Mutating a minibinder against a Methylobacteriaceae homogentisate 1,2-dioxygenase

The starting design is a helical minibinder of 64 residues that has no reliably predicted position on its target, a homogentisate 1,2-dioxygenase from Methylobacteriaceae (possibly just one domain of it). All structures and binding changes here are computed, and none is measured at the bench.

Target sequence: MRRGLVTVAALLSGGLAQAAEVGCEPLAWTLDTERALIAAATEAGDRSSPPLARRLVMRPLSEVALPKPPERAPRDAGAHAGLASVTVPEPGLYRVTLDAEGWLDAIQDGTYRRAEAFTGVRDCPGIRKSVRFRLDAGPVTIQVTGPGGAIGLAVTREP

Starting binder: MEVTLEELKEIVEVNKALTSGKPTEENYAYWREFRAKFGLKNQQEVYDLLLKHGIDPRDEGIDI

In silico complex, binder last:
């Protein structure tokens, strides 16, 4: 009759994982790949096309030449900005994922690309938001504005 | 679908708390109950319902 004790121990381990999911529960899609990419990211990065990730340096707005103003005004007076150049290899749906607070613009051919979908959470480890953009092949500028001096960013193709 | 204007306004405020503020247990509970009431599987379907009713979450102060 000792077989049941092993089963109970395994069930208890599962409960801890479920408790960690509460802050991630509002996510509209899973972001485990993006979390891992961001966690491993460096400032230089090693790719110019998706899947890519960067630890983006965010500088005061006075130090960054933005291609366009942020589509929504920053909430904080001391806003920072960062830019990431991305080469999109094929037209399609792409995710831009952040690990901290920031407004996202995807700028291509001189225009803002409208977000088709978005999701955000406040209490999810390693994830703050993800935005889905429809992009054409070619160069895209990802523009982030926000309060911090650095941000983790990933750009991935929608599966 | 029979969502009321009052329900739409409340879910907007709940989502502002969930994405921008300090969310409470009541915020999470309301969000789950709202989804259950209207058969919404996830947060994107909540946003789709808002958009269907002419409410853009990005214009409402929901931090997207």
């Amino acid at each position: 009759m000792r077989r049941g004790l092993v089963t109970v121990a395994a069930l208890l381990s599962g409960g801890l994982a479920q408790a960690a999911e509460v802050g991630c529960e509002p996510l509209a899609w899973t972001l485990d790949t993006e979390r891992a990419l961001i966690a491993a990211a460096t400032e230089a990065g090693d790719r110019s096309s998706p899947p890519l990730a960067r630890r983006l340096v965010m500088r005061p707005l006075s130090e960054v030449a933005l291609p366009k103003p942020p589509e929504r005004a920053p909430r904080d007076a001391g806003a920072h900005a960062g830019l990431a150049s991305v080469t999109v290899p094929e037209p399609g749906l792409y995710r831009v994922t952040l690990d901290a607070e920031g407004w996202l613009d995807a700028i291509q051919d001189g225009t803002y690309r409208r977000a088709e979908a978005f999701t955000g959470v406040r209490d999810c480890p390693g994830i703050r938001k993800s935005v889905r953009f429809r992009l054409d092949a070619g160069p895209v500028t990802i523009q982030v504005t926000g309060p911090g001096g650095a941000i983790g960013l990933a750009v991935t193709r929608e599966p | 679908m029979e969502v009321t204007l009052e329900e739409l306004k409340e879910i907007v405020e709940v989502n502002k708390a969930l994405t921008s503020g300090k969310p409470t247990e009541e915020n999470y509970a309301y969000w789950r109950e709202f989804r259950a009431k209207f058969g919404l599987k996830n947060q994107q379907e909540v946003y789709d319902l808002l958009l269907k009713h002419g409410i853009d979450p990005r214009d409402e102060g929901i931090d997207i």

Mutations are always in the binder. Each variant is built on and compared with the reference, meaning the best design so far, which at first is the starting design.

The first variant, p.Gln43Pro in helix 3, is predicted to bind worse. Neither it nor the reference docks convincingly, so there are no trustworthy contacts to compare. Proline removes a side-chain amide and the backbone NH, and either loss could matter.

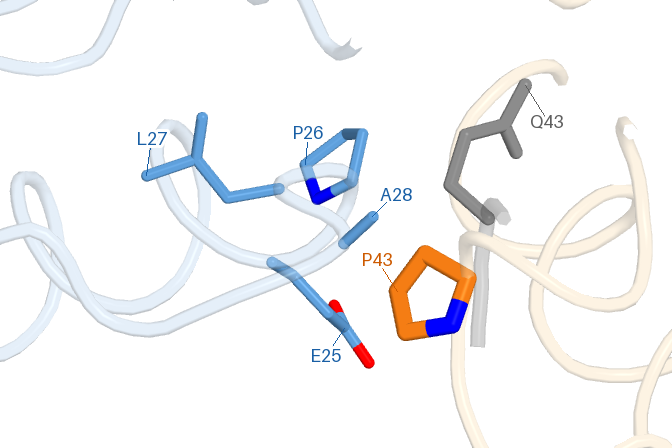
Position 43 in p.Gln43Pro near target Glu25, Pro26, Leu27 and Ala28, with the old side chain gray, the new one orange and target residues blue. Only one of the repeated predictions is pictured each time, with dashes for its possible hydrogen bonds; a bond that most other predictions lack is treated as absent in the text.

Further along helix 3, p.Tyr47Pro is inferior by the score. The placement is still uncertain, but proline within a helix breaks the backbone hydrogen-bonding pattern, and here it also replaces a large aromatic surface.

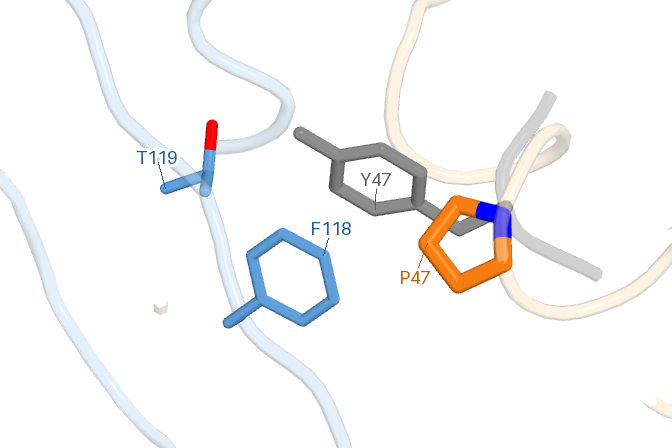
The p.Tyr47Pro site with target Phe118 and Thr119.

In helix 1, p.Thr19Glu scores about level with the reference. The longer, negatively charged side chain does not settle the binder onto the target.

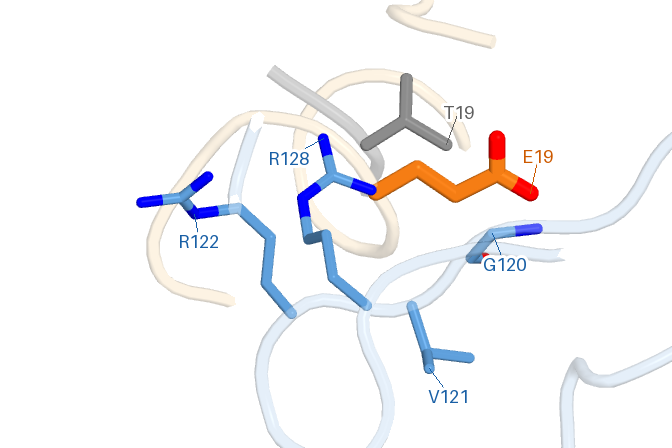
The p.Thr19Glu site with target Gly120, Val121, Arg122 and Arg128.

With p.Gln43Asn, predicted binding is essentially unchanged. The amide is kept on a shorter side chain, and the docking stays unresolved. This hints that proline's earlier cost comes from disturbing the backbone or removing the amide, more than from lost reach.

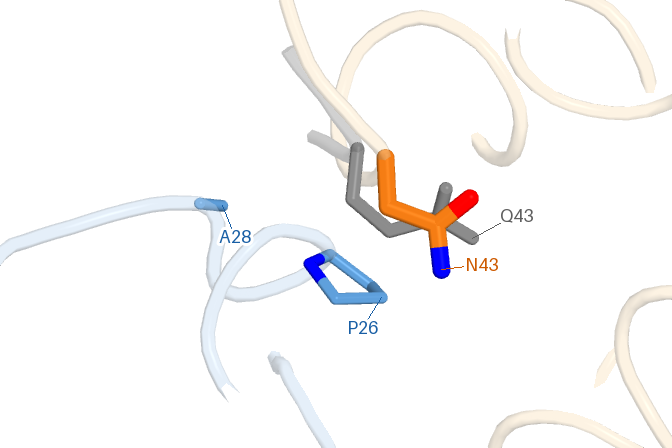
The p.Gln43Asn site with target Pro26 and Ala28.

Back in helix 1, p.Ser20Gln makes no real difference to the score. Glutamine can hydrogen bond farther out than serine, but no dependable binding arrangement emerges.

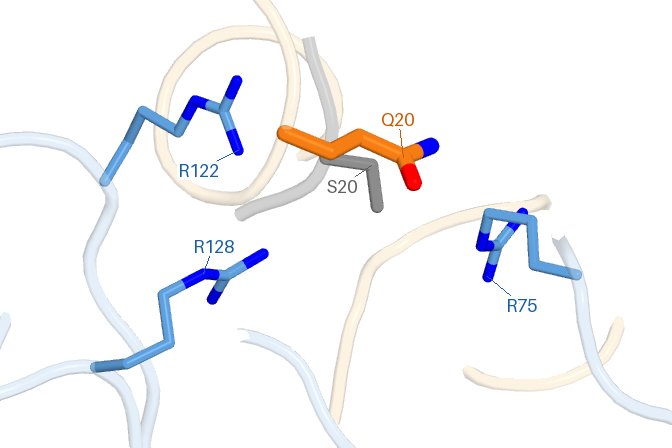
The p.Ser20Gln site with target Arg75, Arg122 and Arg128.

The loop mutation p.Asp56Asn is predicted to bind about as well as the reference. It removes a negative charge while keeping nearly the same shape, and the binder's position remains in doubt.

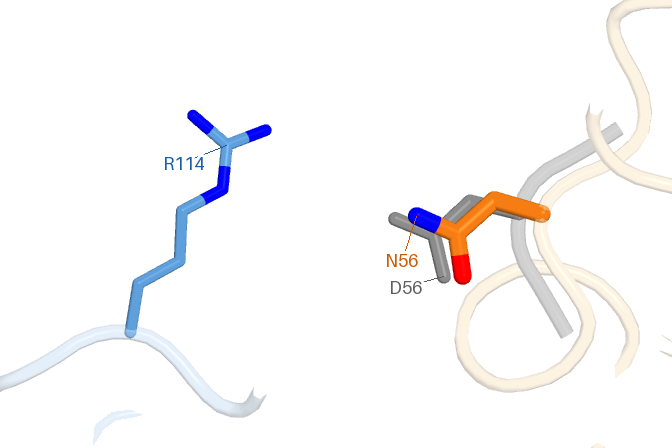
The p.Asp56Asn site with target Arg114.

For p.Ser20Val, the score again stays about where it is. A branched hydrophobic group does no more than glutamine to locate the binder. Such ties say little about what a position would tolerate in a formed interface.

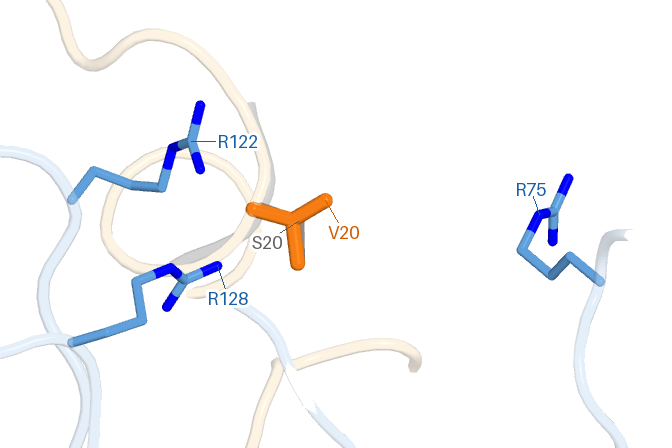
The p.Ser20Val site with target Arg75, Arg122 and Arg128.

The variant p.Thr19Ser is on a par with the reference by the score. It keeps the hydroxyl and drops a methyl group, with still no credible complex to interpret.

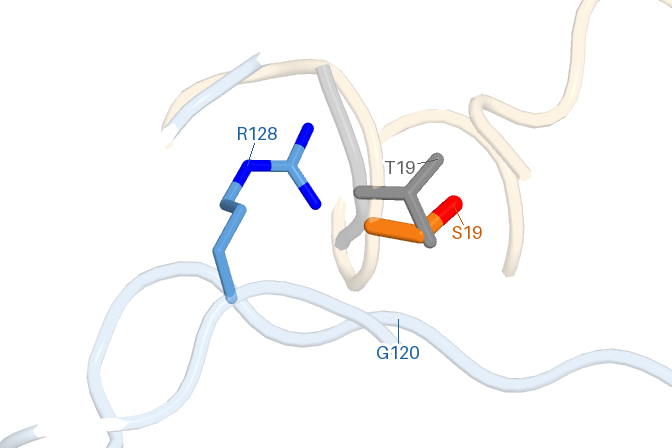
The p.Thr19Ser site with target Gly120 and Arg128.

At the C-terminus, p.Ile64Val is predicted to bind far better and becomes the reference. The binder now has a defined position, in which Val64 rests against target Phe118 and its backbone hydrogen bonds to target Lys129. Both are strand residues, and an exposed phenyl ring is a natural partner for an aliphatic side chain. With no reliable earlier structure, though, the contacts cannot explain why removing one carbon matters so much.

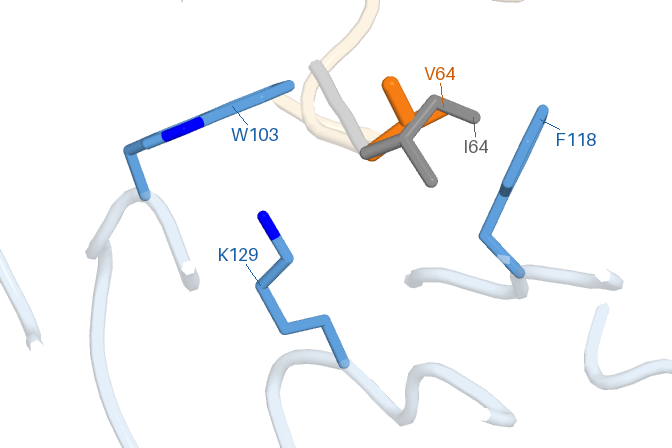
The p.Ile64Val site with target Trp103, Phe118 and Lys129.

Next door, p.Asp63Met leaves predicted binding about the same and is not kept. Asp63 forms salt bridges with target Arg128 and Lys129, whereas methionine lies against target Phe118 and Lys129. Nonpolar contact may roughly compensate for the lost charge pairing. Elsewhere, binder Tyr28 trades contact with target Val22 for a hydrogen bond to target Asp123, and binder Gln43 loses contacts with target Thr119 and Gly120.

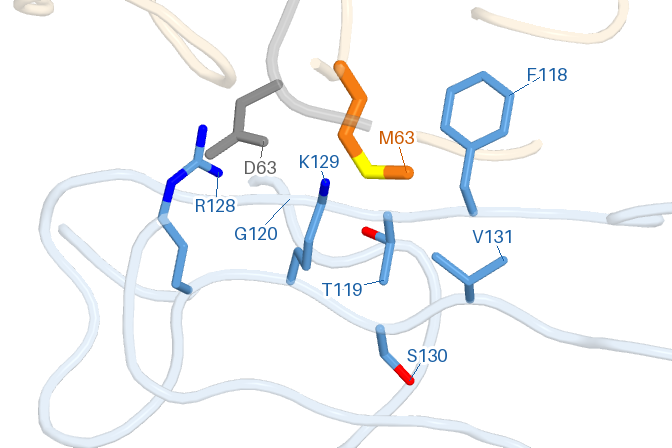
The p.Asp63Met site with nearby target residues, including Phe118, Arg128 and Lys129.

Combining p.Leu18Ala in helix 1 with p.Arg58Ser in the C-terminal loop gives a variant that is far inferior by the score. It no longer docks with any certainty. In the reference, Leu18 makes a backbone-to-backbone hydrogen bond with target Arg122, and Arg58 lies against target Trp103 and Phe118, despite the like charge of target Arg72 nearby. Serine cannot cover aromatic rings as a long arginine can, and alanine may support helix 1 less well than leucine. Either change could be responsible.

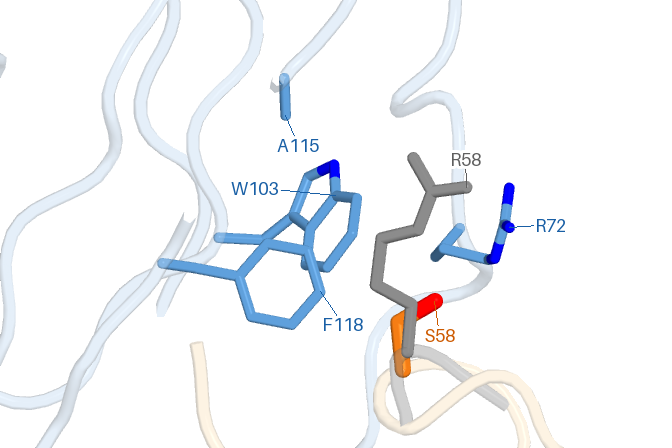
The p.Arg58Ser site with target Arg72, Trp103, Ala115 and Phe118, the variant being laid onto the earlier design's pose.

On its own, p.Leu18Tyr is predicted to bind far worse. Tyrosine keeps the backbone bond to target Arg122 and adds contact with target Pro26, so the local contacts do not account for the drop. Farther away, binder Asn42 loses contact with target Ala28, and binder Gln43 shifts from target Thr119 toward Ala28. The new side chain may be hard to fit without disturbing the rest of the interface.

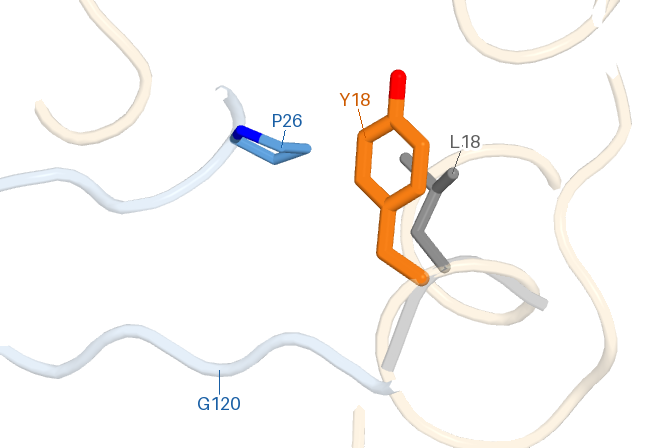
The p.Leu18Tyr site with target Pro26 and Gly120.

In helix 3, p.Tyr47Gln is inferior by the score. Both side chains touch target Phe118, but a flexible amide is probably a poorer partner for that ring than another aromatic. Binder Gln44 also loses its contact with target Ala117 and its hydrogen bond to the target Phe118 backbone, and binder Trp31 leaves target Glu25. New hydrogen bonds from binder Tyr28 and Asn42 apparently do not make up the difference.

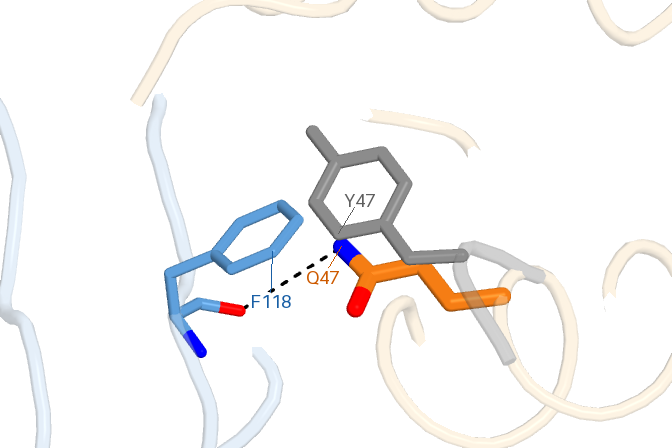
The p.Tyr47Gln site with target Phe118.

The loop pair p.Pro57Val and p.Asp63Glu is predicted to bind worse. Valine still meets target Phe118, as proline does. Glutamate keeps the salt bridges to target Arg128 and Lys129, but also comes close to the negative charge of target Glu101. Meanwhile binder Asp56 loses its salt bridge to target Arg72, and binder Arg58 comes off target Trp103. A loop loosened by losing proline and charge repulsion at position 63 are both plausible causes, and this variant cannot separate them.

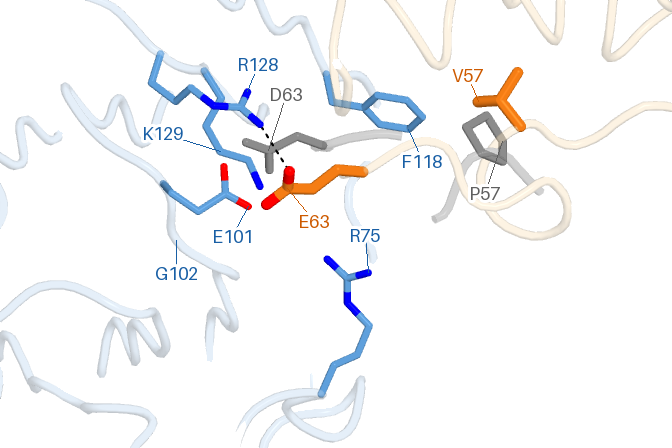
The p.Pro57Val and p.Asp63Glu sites with target residues including Glu101, Phe118, Arg128 and Lys129.

Together, p.Asp56Glu and p.Val64Ile are superior by the score, and this variant becomes the reference. Glu56 only grazes target Phe118, giving up the salt bridge that aspartate makes with target Arg72. The restored Ile64 keeps the backbone bond to target Lys129 and leans on target Trp103 instead of Phe118. Binder Tyr28 gains contacts with target Gly23 and Asp123, while binder Asn42 and Gln43 lose theirs with target Ala28 and Thr119, respectively.

The gain over the Val64 design cannot be divided between the two mutations. However, this sequence differs from the start only by Glu56, so that mutation is enough to give a predicted complex without valine at the terminus. Its own slight contact does not explain why, and an effect on the loop's shape is one possibility.

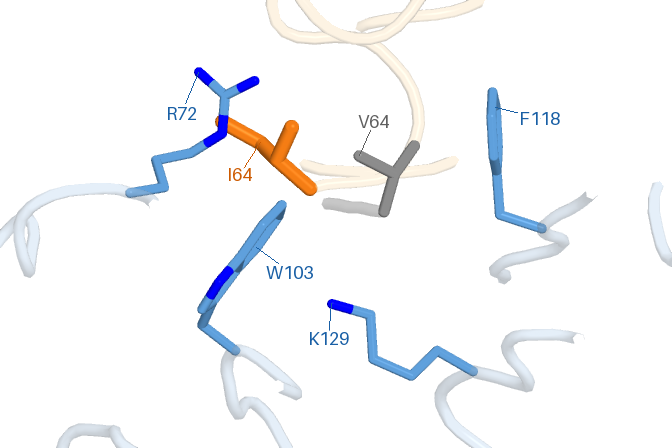
The p.Val64Ile site with target Arg72, Trp103, Phe118 and Lys129.

In helix 2, p.Arg32His is predicted to bind far worse. Arg32 lies against target Glu25 and forms a salt bridge with it, whereas the histidine variant has no dependable placement at all. Histidine is shorter and mostly uncharged at neutral pH, so the result suggests that this acidic spot on the target helix needs a long, positive partner.

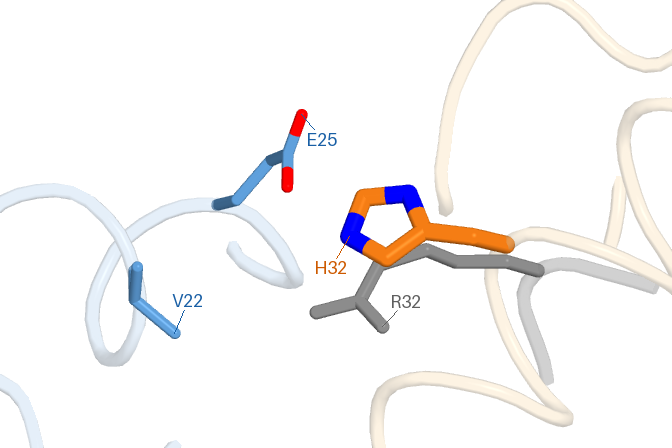
The p.Arg32His site with target Val22 and Glu25.

In the loop after helix 1, p.Gly21Lys with p.Pro23Ala proves far inferior by the score. In the reference, the Gly21 backbone hydrogen bonds to target Arg122, and Pro23 sits against the same residue. Lys21 only brushes target Arg122 and Asp123, and Ala23 scarcely reaches the latter. Glycine and proline often set the shape of a turn, and lysine brings a positive charge toward an arginine, so either mutation could do the damage. Contacts also shift as far away as binder Asp63.

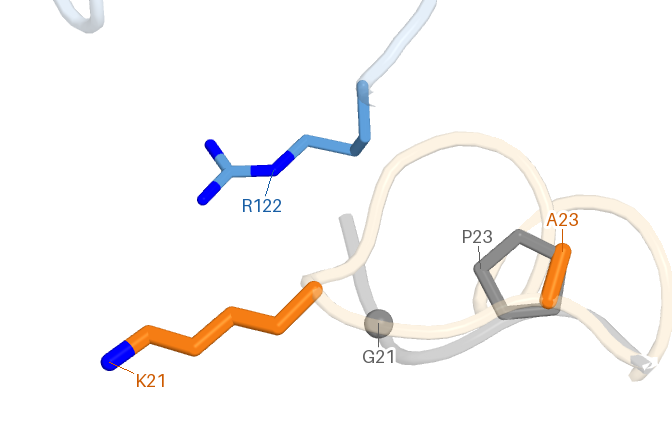
The p.Gly21Lys and p.Pro23Ala sites with target Arg122, the old binder being laid onto the new pose.

At the tail, p.Asp63Leu plus p.Ile64Gln is predicted to bind far worse. In this reference, Asp63 touches target Phe118 and Thr119 and hydrogen bonds to the backbone of target Thr119 and Gly120. Leucine cannot make those bonds and lies against target Arg72 instead. Gln64 keeps the contacts with target Trp103 and Lys129, adds target Leu104, Phe118 and Val131, and hydrogen bonds to the Leu104 backbone.

Touching more residues is evidently not enough, perhaps because a polar amide is costly to bury in such hydrophobic surroundings. Methionine's earlier tie at position 63 casts some suspicion on Gln64, but that involves a different side chain and reference, so the blame stays unassigned.

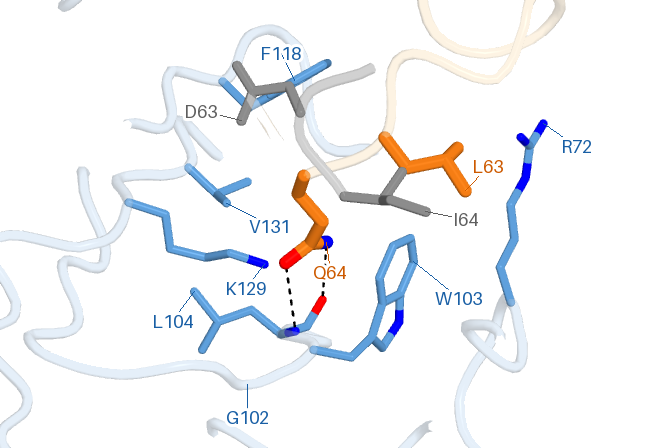
The p.Asp63Leu and p.Ile64Gln sites with target residues including Arg72, Trp103, Leu104, Phe118 and Val131.

In helix 1, p.Leu18Phe is superior by the score and becomes the reference. Here Leu18 only skims target Pro26, Gly120, Val121 and Arg122. Phenylalanine settles against target Pro26, a favorable pairing of rings, and makes a backbone-to-backbone hydrogen bond with target Arg122. Binder Asn42 and Gln43 engage target Ala28 and Thr119 again, although binder Thr19, Gly21 and Pro23 give up contacts with target Gly120 or Arg122.

Tyrosine makes the same local contacts and fares badly, so an aromatic ring alone is not the explanation. Its hydroxyl may be unwelcome, but the two variants are built on references that also differ at positions 56 and 64.

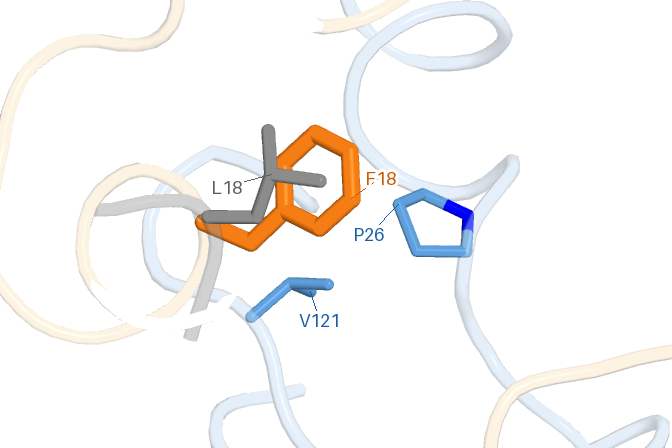
The p.Leu18Phe site with target Pro26 and Val121.

The best design overall therefore carries p.Leu18Phe and p.Asp56Glu, with position 64 back at isoleucine. It has a confidently modelled interface and is predicted to bind far better than the start.

Final binder: MEVTLEELKEIVEVNKAFTSGKPTEENYAYWREFRAKFGLKNQQEVYDLLLKHGIEPRDEGIDI

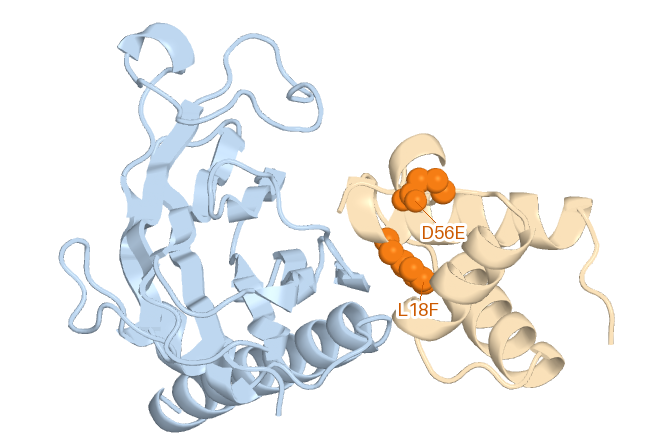
The whole final complex, with the target pale blue, the binder pale orange and the side chains that differ from the start as orange spheres.

For this target, the predictions favor covering its exposed rings with nonpolar surface. Binder Phe18, Tyr28, Trp31 and Gln43 gather around target Pro26. Binder Tyr47, Pro57, Arg58 and Ile64 surround target Phe118, with Arg58 also reaching target Trp103. The favored choices are phenylalanine at 18, an aromatic at 47 and a branched aliphatic residue at 64, along with glutamate at 56 for reasons the contacts leave open.

Around these patches, the models favor complementary charges and hydrogen bonds. Binder Arg32 and Arg35 pair with target Glu25, and Arg32 has the most direct support. Binder Asp59 pairs with target Arg72, and binder Asp63 with target Arg75 and Arg128, although the tie with methionine suggests that the charge at 63 is negotiable. The amides of binder Asn42, Gln43 and Gln44 hydrogen bond to target Ala28, Thr119 and Trp29, respectively, but their individual worth is not established.

The predictions argue against proline at 43 or 47, glutamine at 47, histidine at 32 and, in the background tested, tyrosine at 18. They also favor keeping binder Gly21, Pro23, Pro57 and Arg58 and avoiding glutamine at 64, though that advice rests only on paired mutations.